A protein surface that mixes carboxylates with aromatic and aliphatic side chains poses a double problem: a binder must cover the oily groups without stranding the charged ones away from water. The site considered here, on a bacterial DUF2750 domain-containing protein, is such a surface, and the binder is an 89-residue minibinder. All structures are computed models, so every effect on binding is a prediction rather than a measurement.

The target sequence is MNPKQIEAVLKLSGHDRYRHFLKVVADKESAWGLYEDGWALAADDDGNPVFPLWPAKEYAALCAVGEWAGYEPSDIDVDELLEELLPSLMERGTRIGIFPSPSEKGVSPELDRFEQELRDELSQYE

The starting binder sequence is SKKKKKKKERSFDMFIVLIKKKKEGGKVVYSVSFSDELEEKDKKKLNKQVEKVVKKLAKSDEKPDTIAFASSNDIDKSERAIKKLLKYL

Predicted starting complex, target first:
């Protein structure tokens, strides 16, 4: 991705970043988290853990600052996301945070709705 | 048939460490919780590193509300994650 593309996408609203995430992840069949001997998590306003996901490595890397400075982007293919990550989040009651930026929190849909919307988007490539 | 990609040495086990800012009596303190019960030796090992994080946060001008991370049930990996956090605080 070029710098102009990244800048434009980061200016999108949370809703538009969420739609962008679904399209890119369905096309590339991979999402990104931050990992180094464990997954970086955020917290919501009530202190509940939130698993962050990005549509590309570059966006995850931009957030690897402050308490997240020691983490590296790590790819999560859609099979791992749907079959391993989401079930683990459901079991723990951990929320998902889609496409946070350095200045904005990610969008946190219900996990079953997120799964449905991602599967709907994936069906376009079959 | 499922094509197996080169497997990374990481998992989606959700052993979660939370370090939360609280205000008690006009004083900022940090509380720690673990998502699972630990044996005492493992709890001591992690708490030793978490106490260093808490001390550093208590002395800093910038005090985050919550620090969270997830790891496998591998306590050595969790300890390494906390030590790495200390480098960047």
């Amino acid at each position: 991705m070029n710098p102009k593309q990244i800048e434009a996408v980061l200016k999108l609203s949370g809703h538009d970043r969420y739609r962008h995430f679904l399209k890119v992840v369905a096309d590339k069949e991979s999402a990104w988290g931050l990992y180094e001997d464990g997954w970086a998590l955020a917290a919501d306003d009530d202190g509940n853990p939130v698993f962050p996901l990005w549509p590309a490595k570059e966006y995850a890397a931009l957030c690897a600052v402050g308490e997240w400075a020691g983490y590296e982007p790590s790819d999560i293919d859609v099979d791992e996301l749907l079959e391993e990550l989401l079930p683990s989040l459901m079991e723990r009651g951990t929320r998902i945070g889609i496409f946070p930026s350095p200045s904005e929190k990610g969008v946190s849909p219900e996990l079953d709705r997120f799964e449905q919307e991602l599967r709907d988007e994936l069906s376009q490539y079959e | 048939s499922k094509k197996k990609k080169k497997k990374k040495e990481r998992s989606f086990d959700m052993f979660i460490v939370l370090i939360k800012k609280k205000k008690e009596g006009g004083k900022v303190v940090y509380s720690v919780s673990f998502s699972d019960e630990l044996e005492e030796k493992d709890k001591k090992k992690l708490n030793k590193q978490v106490e260093k994080v808490v001390k550093k946060l208590a002395k800093s001008d910038e005090k985050p509300d919550t620090i969270a991370f997830a790891s496998s049930n591998d306590i050595d990996k969790s300890e390494r994650a906390i030590k790495k956090l200390l480098k960047y605080l």

The binder meets the site with a loop near its N-terminus, its first and third strands, and its second helix. Each step introduces two mutations into the best design so far and is judged against that design. Mutated residues always belong to the binder, and the partners they touch belong to the target.

Step 1 makes R10Q and F12Y in the loop. Arg10 lies against target Tyr35 and Trp39, hydrogen-bonds to the Asp75 backbone and forms a salt bridge with Glu80. Phe12 nestles among Trp39, Ile76, Glu80, Glu84 and Leu85, its backbone bonded to Ser88. The result is a large predicted loss, with no reliable bound arrangement. Removing the charge or adding a hydroxyl to a closely surrounded ring could be responsible.

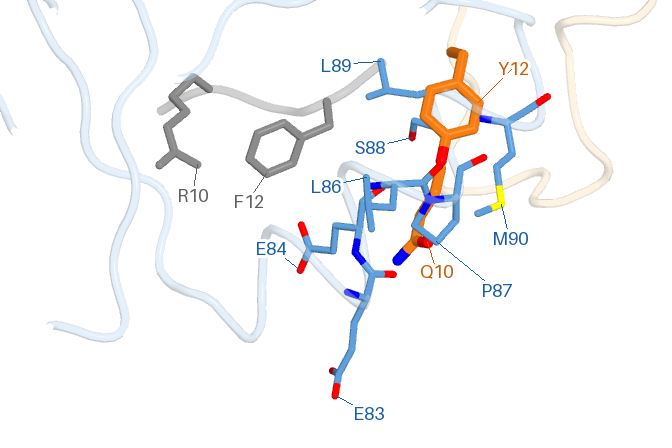
F12Y and R10Q overlaid on the earlier pose near target Glu84, Ser88 and Leu89, with old side chains gray, new ones orange and target residues blue. Dashes in these pictures mark polar contacts in a single prediction; the text goes by what most predictions agree on, which may be fewer bonds.

Step 2 pairs R10I with S35D, at a loop serine whose backbone hydrogen-bonds to target Arg92. Again the predicted loss is large, and the binder's placement is uncertain. Isoleucine cannot reproduce the polar bonds of Arg10, although the new aspartate may also contribute.

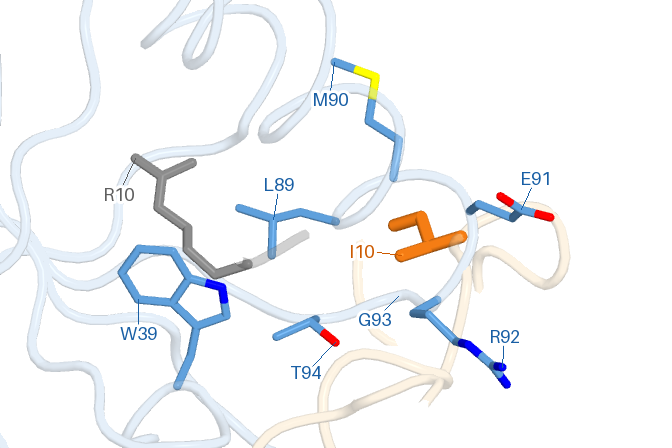
R10I overlaid on the earlier pose, with target Trp39, Leu89 and Arg92.

Step 3 introduces A70S and S72P in the third strand. Ala70 touches target Leu41 and shares a backbone hydrogen bond with Trp39, while Ser72 has no steady partner. The pair brings a predicted gain and is carried forward. Ser70 still touches Leu41 and now bonds to the Trp39 backbone through its side chain, and Pro72 rests against Asp37. A small hydroxyl and a rigid ring may both suit this target loop, but their effects cannot be separated.

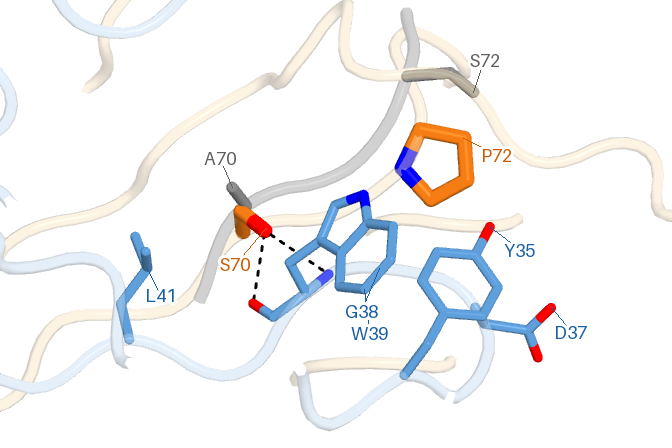
A70S and S72P beside target Asp37, Trp39 and Leu41.

Step 4 combines L18I with D65K. Leu18, in the first strand, leans on target Pro49, and Asp65, in the third, makes no lasting contact. A predicted gain follows, and both mutations are kept. Ile18 retains Pro49, Lys65 has no partner, and binder Lys20 acquires a hydrogen bond to the target's Asp46 backbone. Isoleucine's preference for strands may help, as may a more positive charge facing an acidic target.

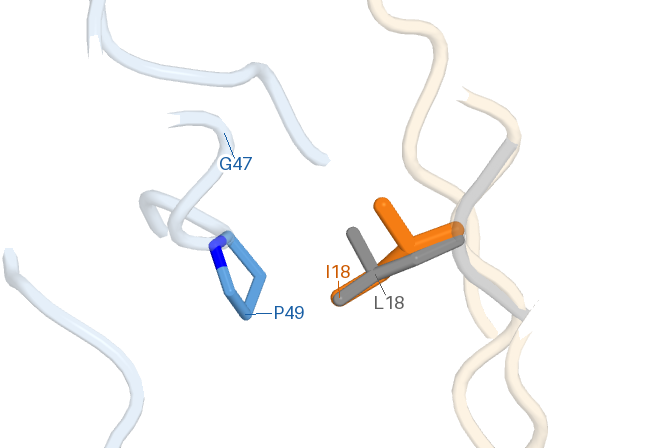
L18I beside target Gly47 and Pro49.

In step 5, I18N replaces the side chain covering target Pro49, and S71V replaces a serine that only grazes Asp37 and Gly38. The predicted loss is large. Asn18 gives up Pro49 for a hydrogen bond to the Gly47 backbone, while Val71 remains peripheral. An exposed polar bond is probably poor compensation for nonpolar packing.

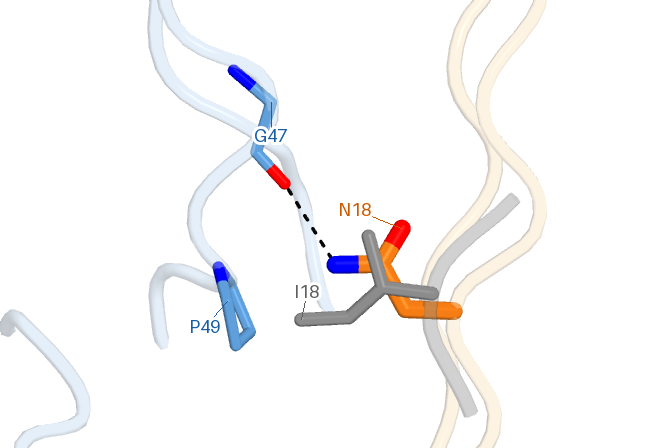
I18N with target Gly47 and Pro49.

Step 6 enlarges two strand residues through M14F and A68V. Met14 reaches target Trp39 and Phe51, with its backbone bonded to Arg92, and Ala68 touches Leu41 and Pro49. This produces a large predicted loss. Phe14 lies against Trp39 and Arg92 but misses Phe51, and Val68 adds Ala43. The rigid ring may fail to follow methionine's path, or valine may crowd the interface.

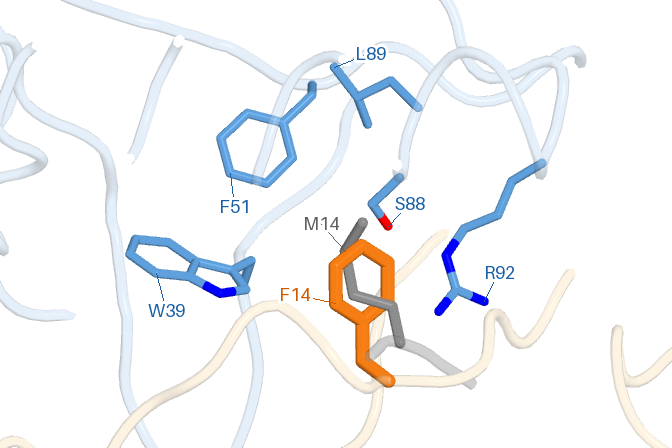
M14F among target Trp39, Phe51 and Arg92.

Step 7 makes F12E and I16S. Phe12 occupies its pocket between target Trp39 and Leu85, and Ile16, in the first strand, covers Leu41, Pro49 and Arg92. The variant suffers a large predicted loss and finds no dependable pose. Two hydrophobic side chains are gone, and the new carboxylate would likely be repelled by target Glu80 and Glu84.

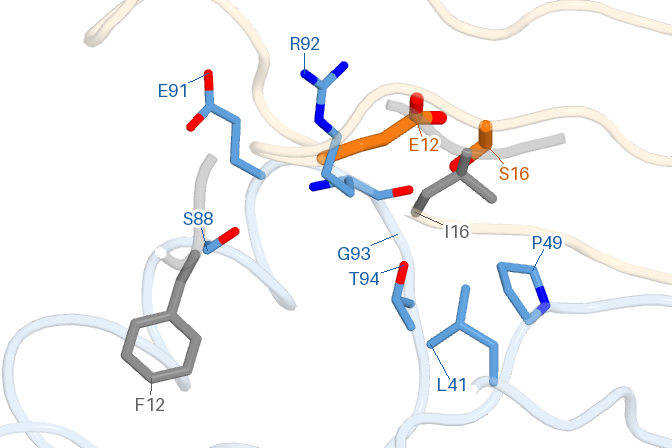
F12E and I16S overlaid on the earlier pose, with target Leu41, Pro49 and Arg92.

Step 8 tries I18V and Y88W. Ile18 sits on target Pro49, and Tyr88, in the second helix, lies across Glu67, Ala69 and Gly70. Predicted binding is essentially unchanged, so the best design so far stands. Both replacements keep the same partners, suggesting some latitude in size when aliphatic or aromatic character is preserved.

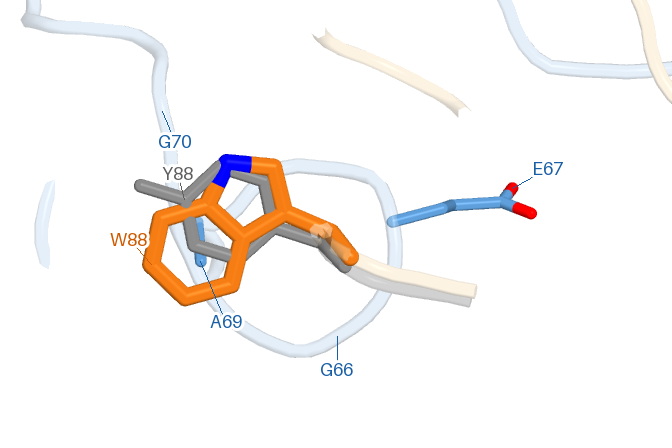
Y88W beside target Gly66, Glu67, Ala69 and Gly70.

Step 9 joins R10Y to Y88H. Arg10 has its original partners plus a hydrogen bond to target Ser74, and Tyr88 spans Glu67, Ala69 and Gly70. The outcome is a large predicted loss, without a trustworthy model of the complex. Tyrosine cannot pair its charge with Glu80 as arginine does, and histidine offers a smaller, more polar ring, so either change may cost.

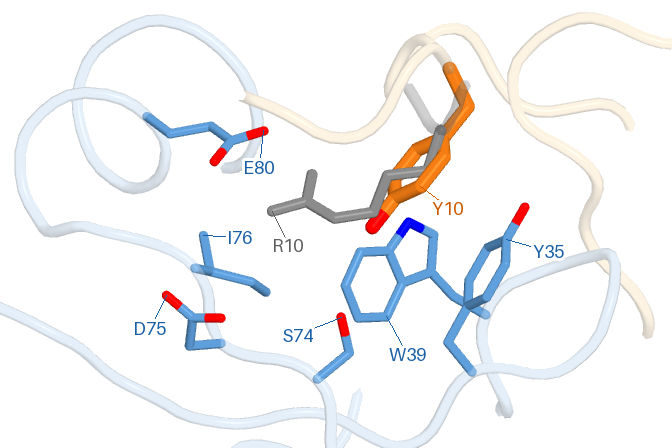
R10Y with target Tyr35, Trp39, Asp75 and Glu80.

Step 10 applies M14K and Y88S, replacing the methionine against target Trp39 and Phe51 and the tyrosine over Glu67, Ala69 and Gly70. A large predicted loss results, and the docking is unresolved. Lysine would bring a charge into a nonpolar recess, while serine would leave most of the tyrosine's footprint bare.

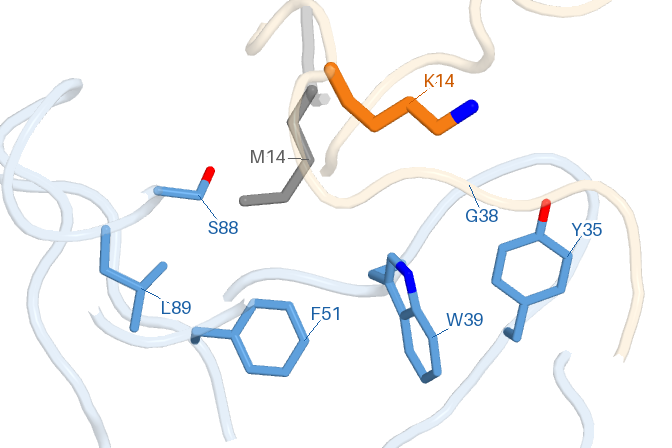
M14K near target Trp39, Phe51 and Leu89.

In step 11, R10D alters the arginine bridged to target Glu80, and A81G alters a helix residue that just brushes Asp37. The predicted loss is large, with no settled binding mode. Aspartate probably turns attraction into repulsion near target Asp75 and Glu80, and glycine may loosen the helix.

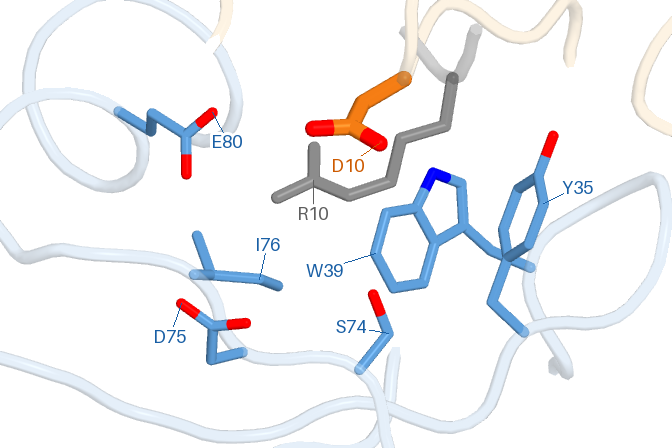
R10D overlaid on the earlier pose, with target Trp39, Asp75 and Glu80.

Step 12 makes K6S, at a loop lysine with no regular partner, and A68M, at the alanine touching target Leu41 and Pro49. It gives a large predicted loss. Ser6 stays unengaged, and Met68 extends to Ala43, Gly47 and Asn48. Meanwhile, binder Ile18 loses Pro49, Ile16 loses Arg92, and Lys20 loses its bond to Asp46. The longer side chain appears to win contacts by displacing the first strand.

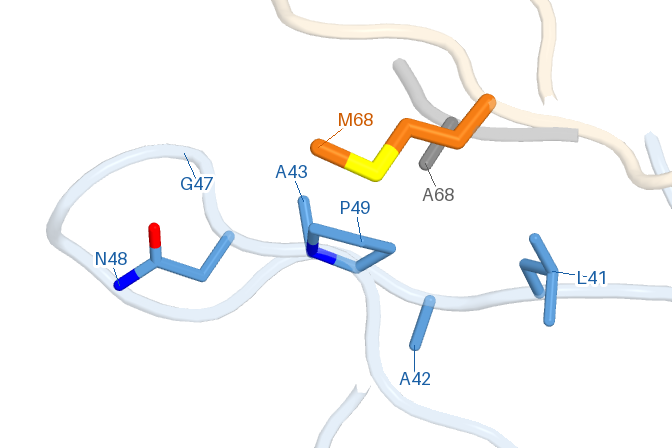
A68M among target Leu41, Ala43, Gly47, Asn48 and Pro49.

Step 13 combines K7P with M14V. Lys7, in the loop, forms a salt bridge with target Asp75, and Met14 contacts Trp39 and Phe51. Here the model predicts a large loss. Pro7 has no steady partner, and Val14 keeps only the backbone bond to Arg92. Valine seems too short to reach the aromatic rings, though the missing salt bridge may also matter.

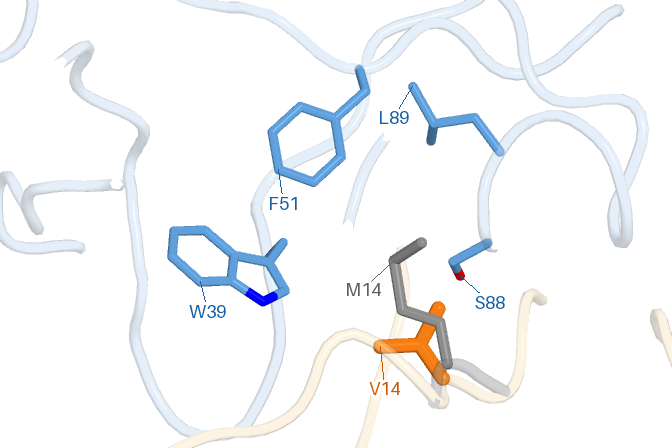
M14V with target Trp39, Phe51 and Leu89.

Step 14 introduces F12R, at the ring enclosed by target Trp39, Ile76 and Leu85, and I67R, at a strand residue that scarcely meets Glu67. There is a large predicted loss, and no convincing complex emerges. Despite the nearby glutamates, the pocket may be too hydrophobic for arginine, and Arg67 could disturb the binder's own fold.

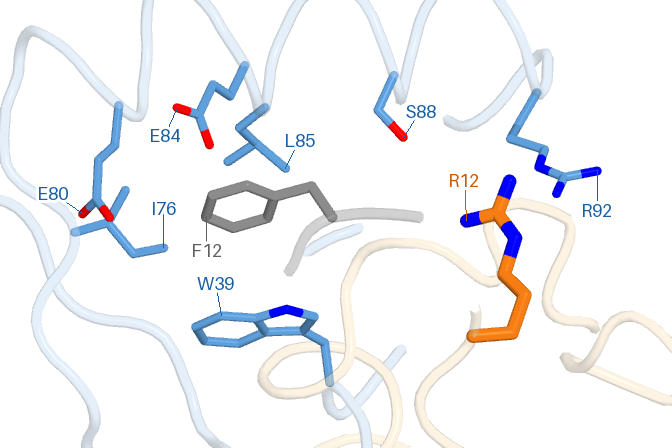
F12R overlaid on the earlier pose, with target Trp39, Ile76, Glu80, Glu84 and Leu85.

Step 15 changes the same pocket residue with F12M, together with S71R at the serine skirting target Asp37 and Gly38. The pair incurs a large predicted loss. Met12 keeps the packing partners but not the backbone bond to Ser88, and Arg71 touches Asp37 and hydrogen-bonds to target Tyr71. Elsewhere, binder Ile16 leaves Pro49. A flexible chain may fill the pocket less well than a ring, or the bulky arginine may shift the binder.

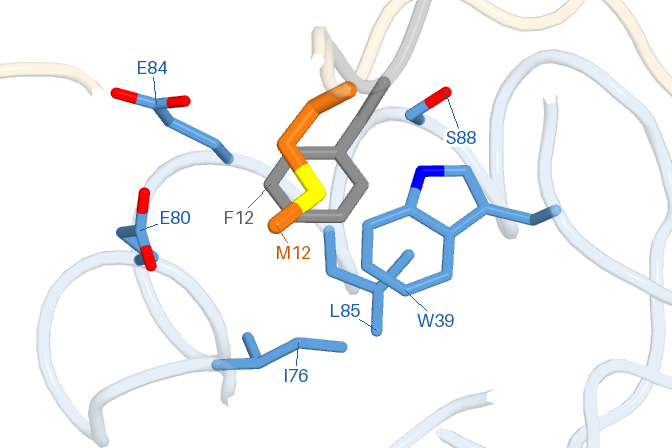
F12M among target Trp39, Ile76, Leu85 and Ser88.

Step 16 makes D36E and P72I. Asp36, in a loop, forms a salt bridge with target Arg92, and Pro72 rests on Asp37. The consequence is a large predicted loss. Glu36 hardly reaches Arg92, and Ile72 contacts Tyr35 instead of Asp37. Keeping the charge evidently does not preserve the bridge, and losing proline's rigidity may add to the cost.

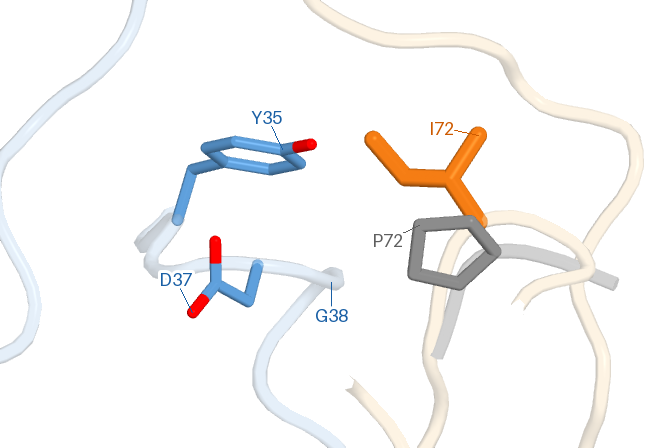
P72I beside target Tyr35, Asp37 and Gly38.

Step 17 applies D74T and I75E to two loop residues without steady target contacts. They yield a predicted gain and are retained. Neither new residue engages the target. Binder Lys84 trades salt bridges with target Glu36 and Asp37 for hydrogen bonds to their backbones, and binder Arg80 bridges to Asp37. That bridge also appears in several losing variants, so the contacts do not readily explain the gain.

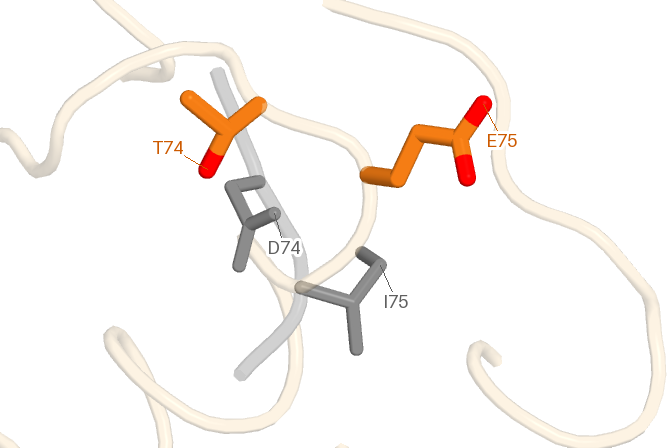
D74T and I75E, with no target residue close enough to be drawn.

The best design overall carries L18I, D65K, A70S, S72P, D74T and I75E. It shows a large predicted gain over the start and has a confidently modeled interface.

Its sequence is SKKKKKKKERSFDMFIVIIKKKKEGGKVVYSVSFSDELEEKDKKKLNKQVEKVVKKLAKSDEKPKTIAFSSPNTEDKSERAIKKLLKYL

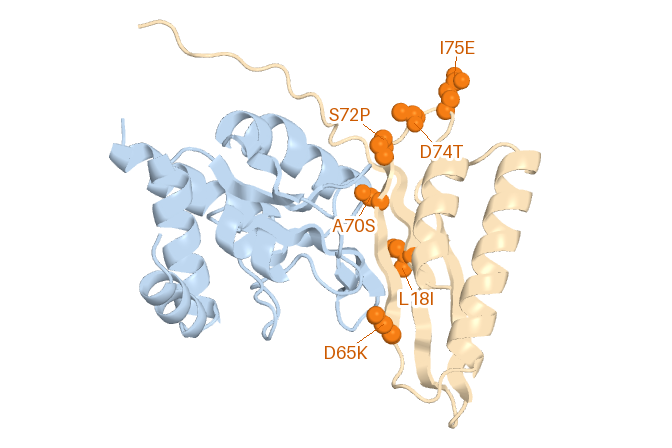
The final complex, with the target pale blue, the binder pale orange and side chains that differ from the start as orange spheres.

Because the mutations come in pairs, preferences at single positions remain inferences. The predictions favor a nonpolar center: binder Phe12 between target Trp39, Ile76 and Leu85, a long, flexible Met14 reaching Phe51, Ile16 over Leu41, and an aliphatic residue at position 18 on Pro49. Along the third strand they favor compact residues, namely Ala68, Ser70 bonded to the target's Trp39 backbone, and Pro72 against Asp37.

At the rim, they favor binder Asp36 opposite target Arg92, basic residues at 80 and 84 facing Asp37, and a large aromatic at 88 beside Glu67. Arg10 is also favored, since every variant replacing it shows a large predicted loss, although in the final model it keeps only its packing against target Tyr35 and Trp39. The changes to avoid, by these predictions, are charged or polar groups in the nonpolar center, a shorter or stiffer residue at 14, and extra bulk at 68, even when it adds contacts.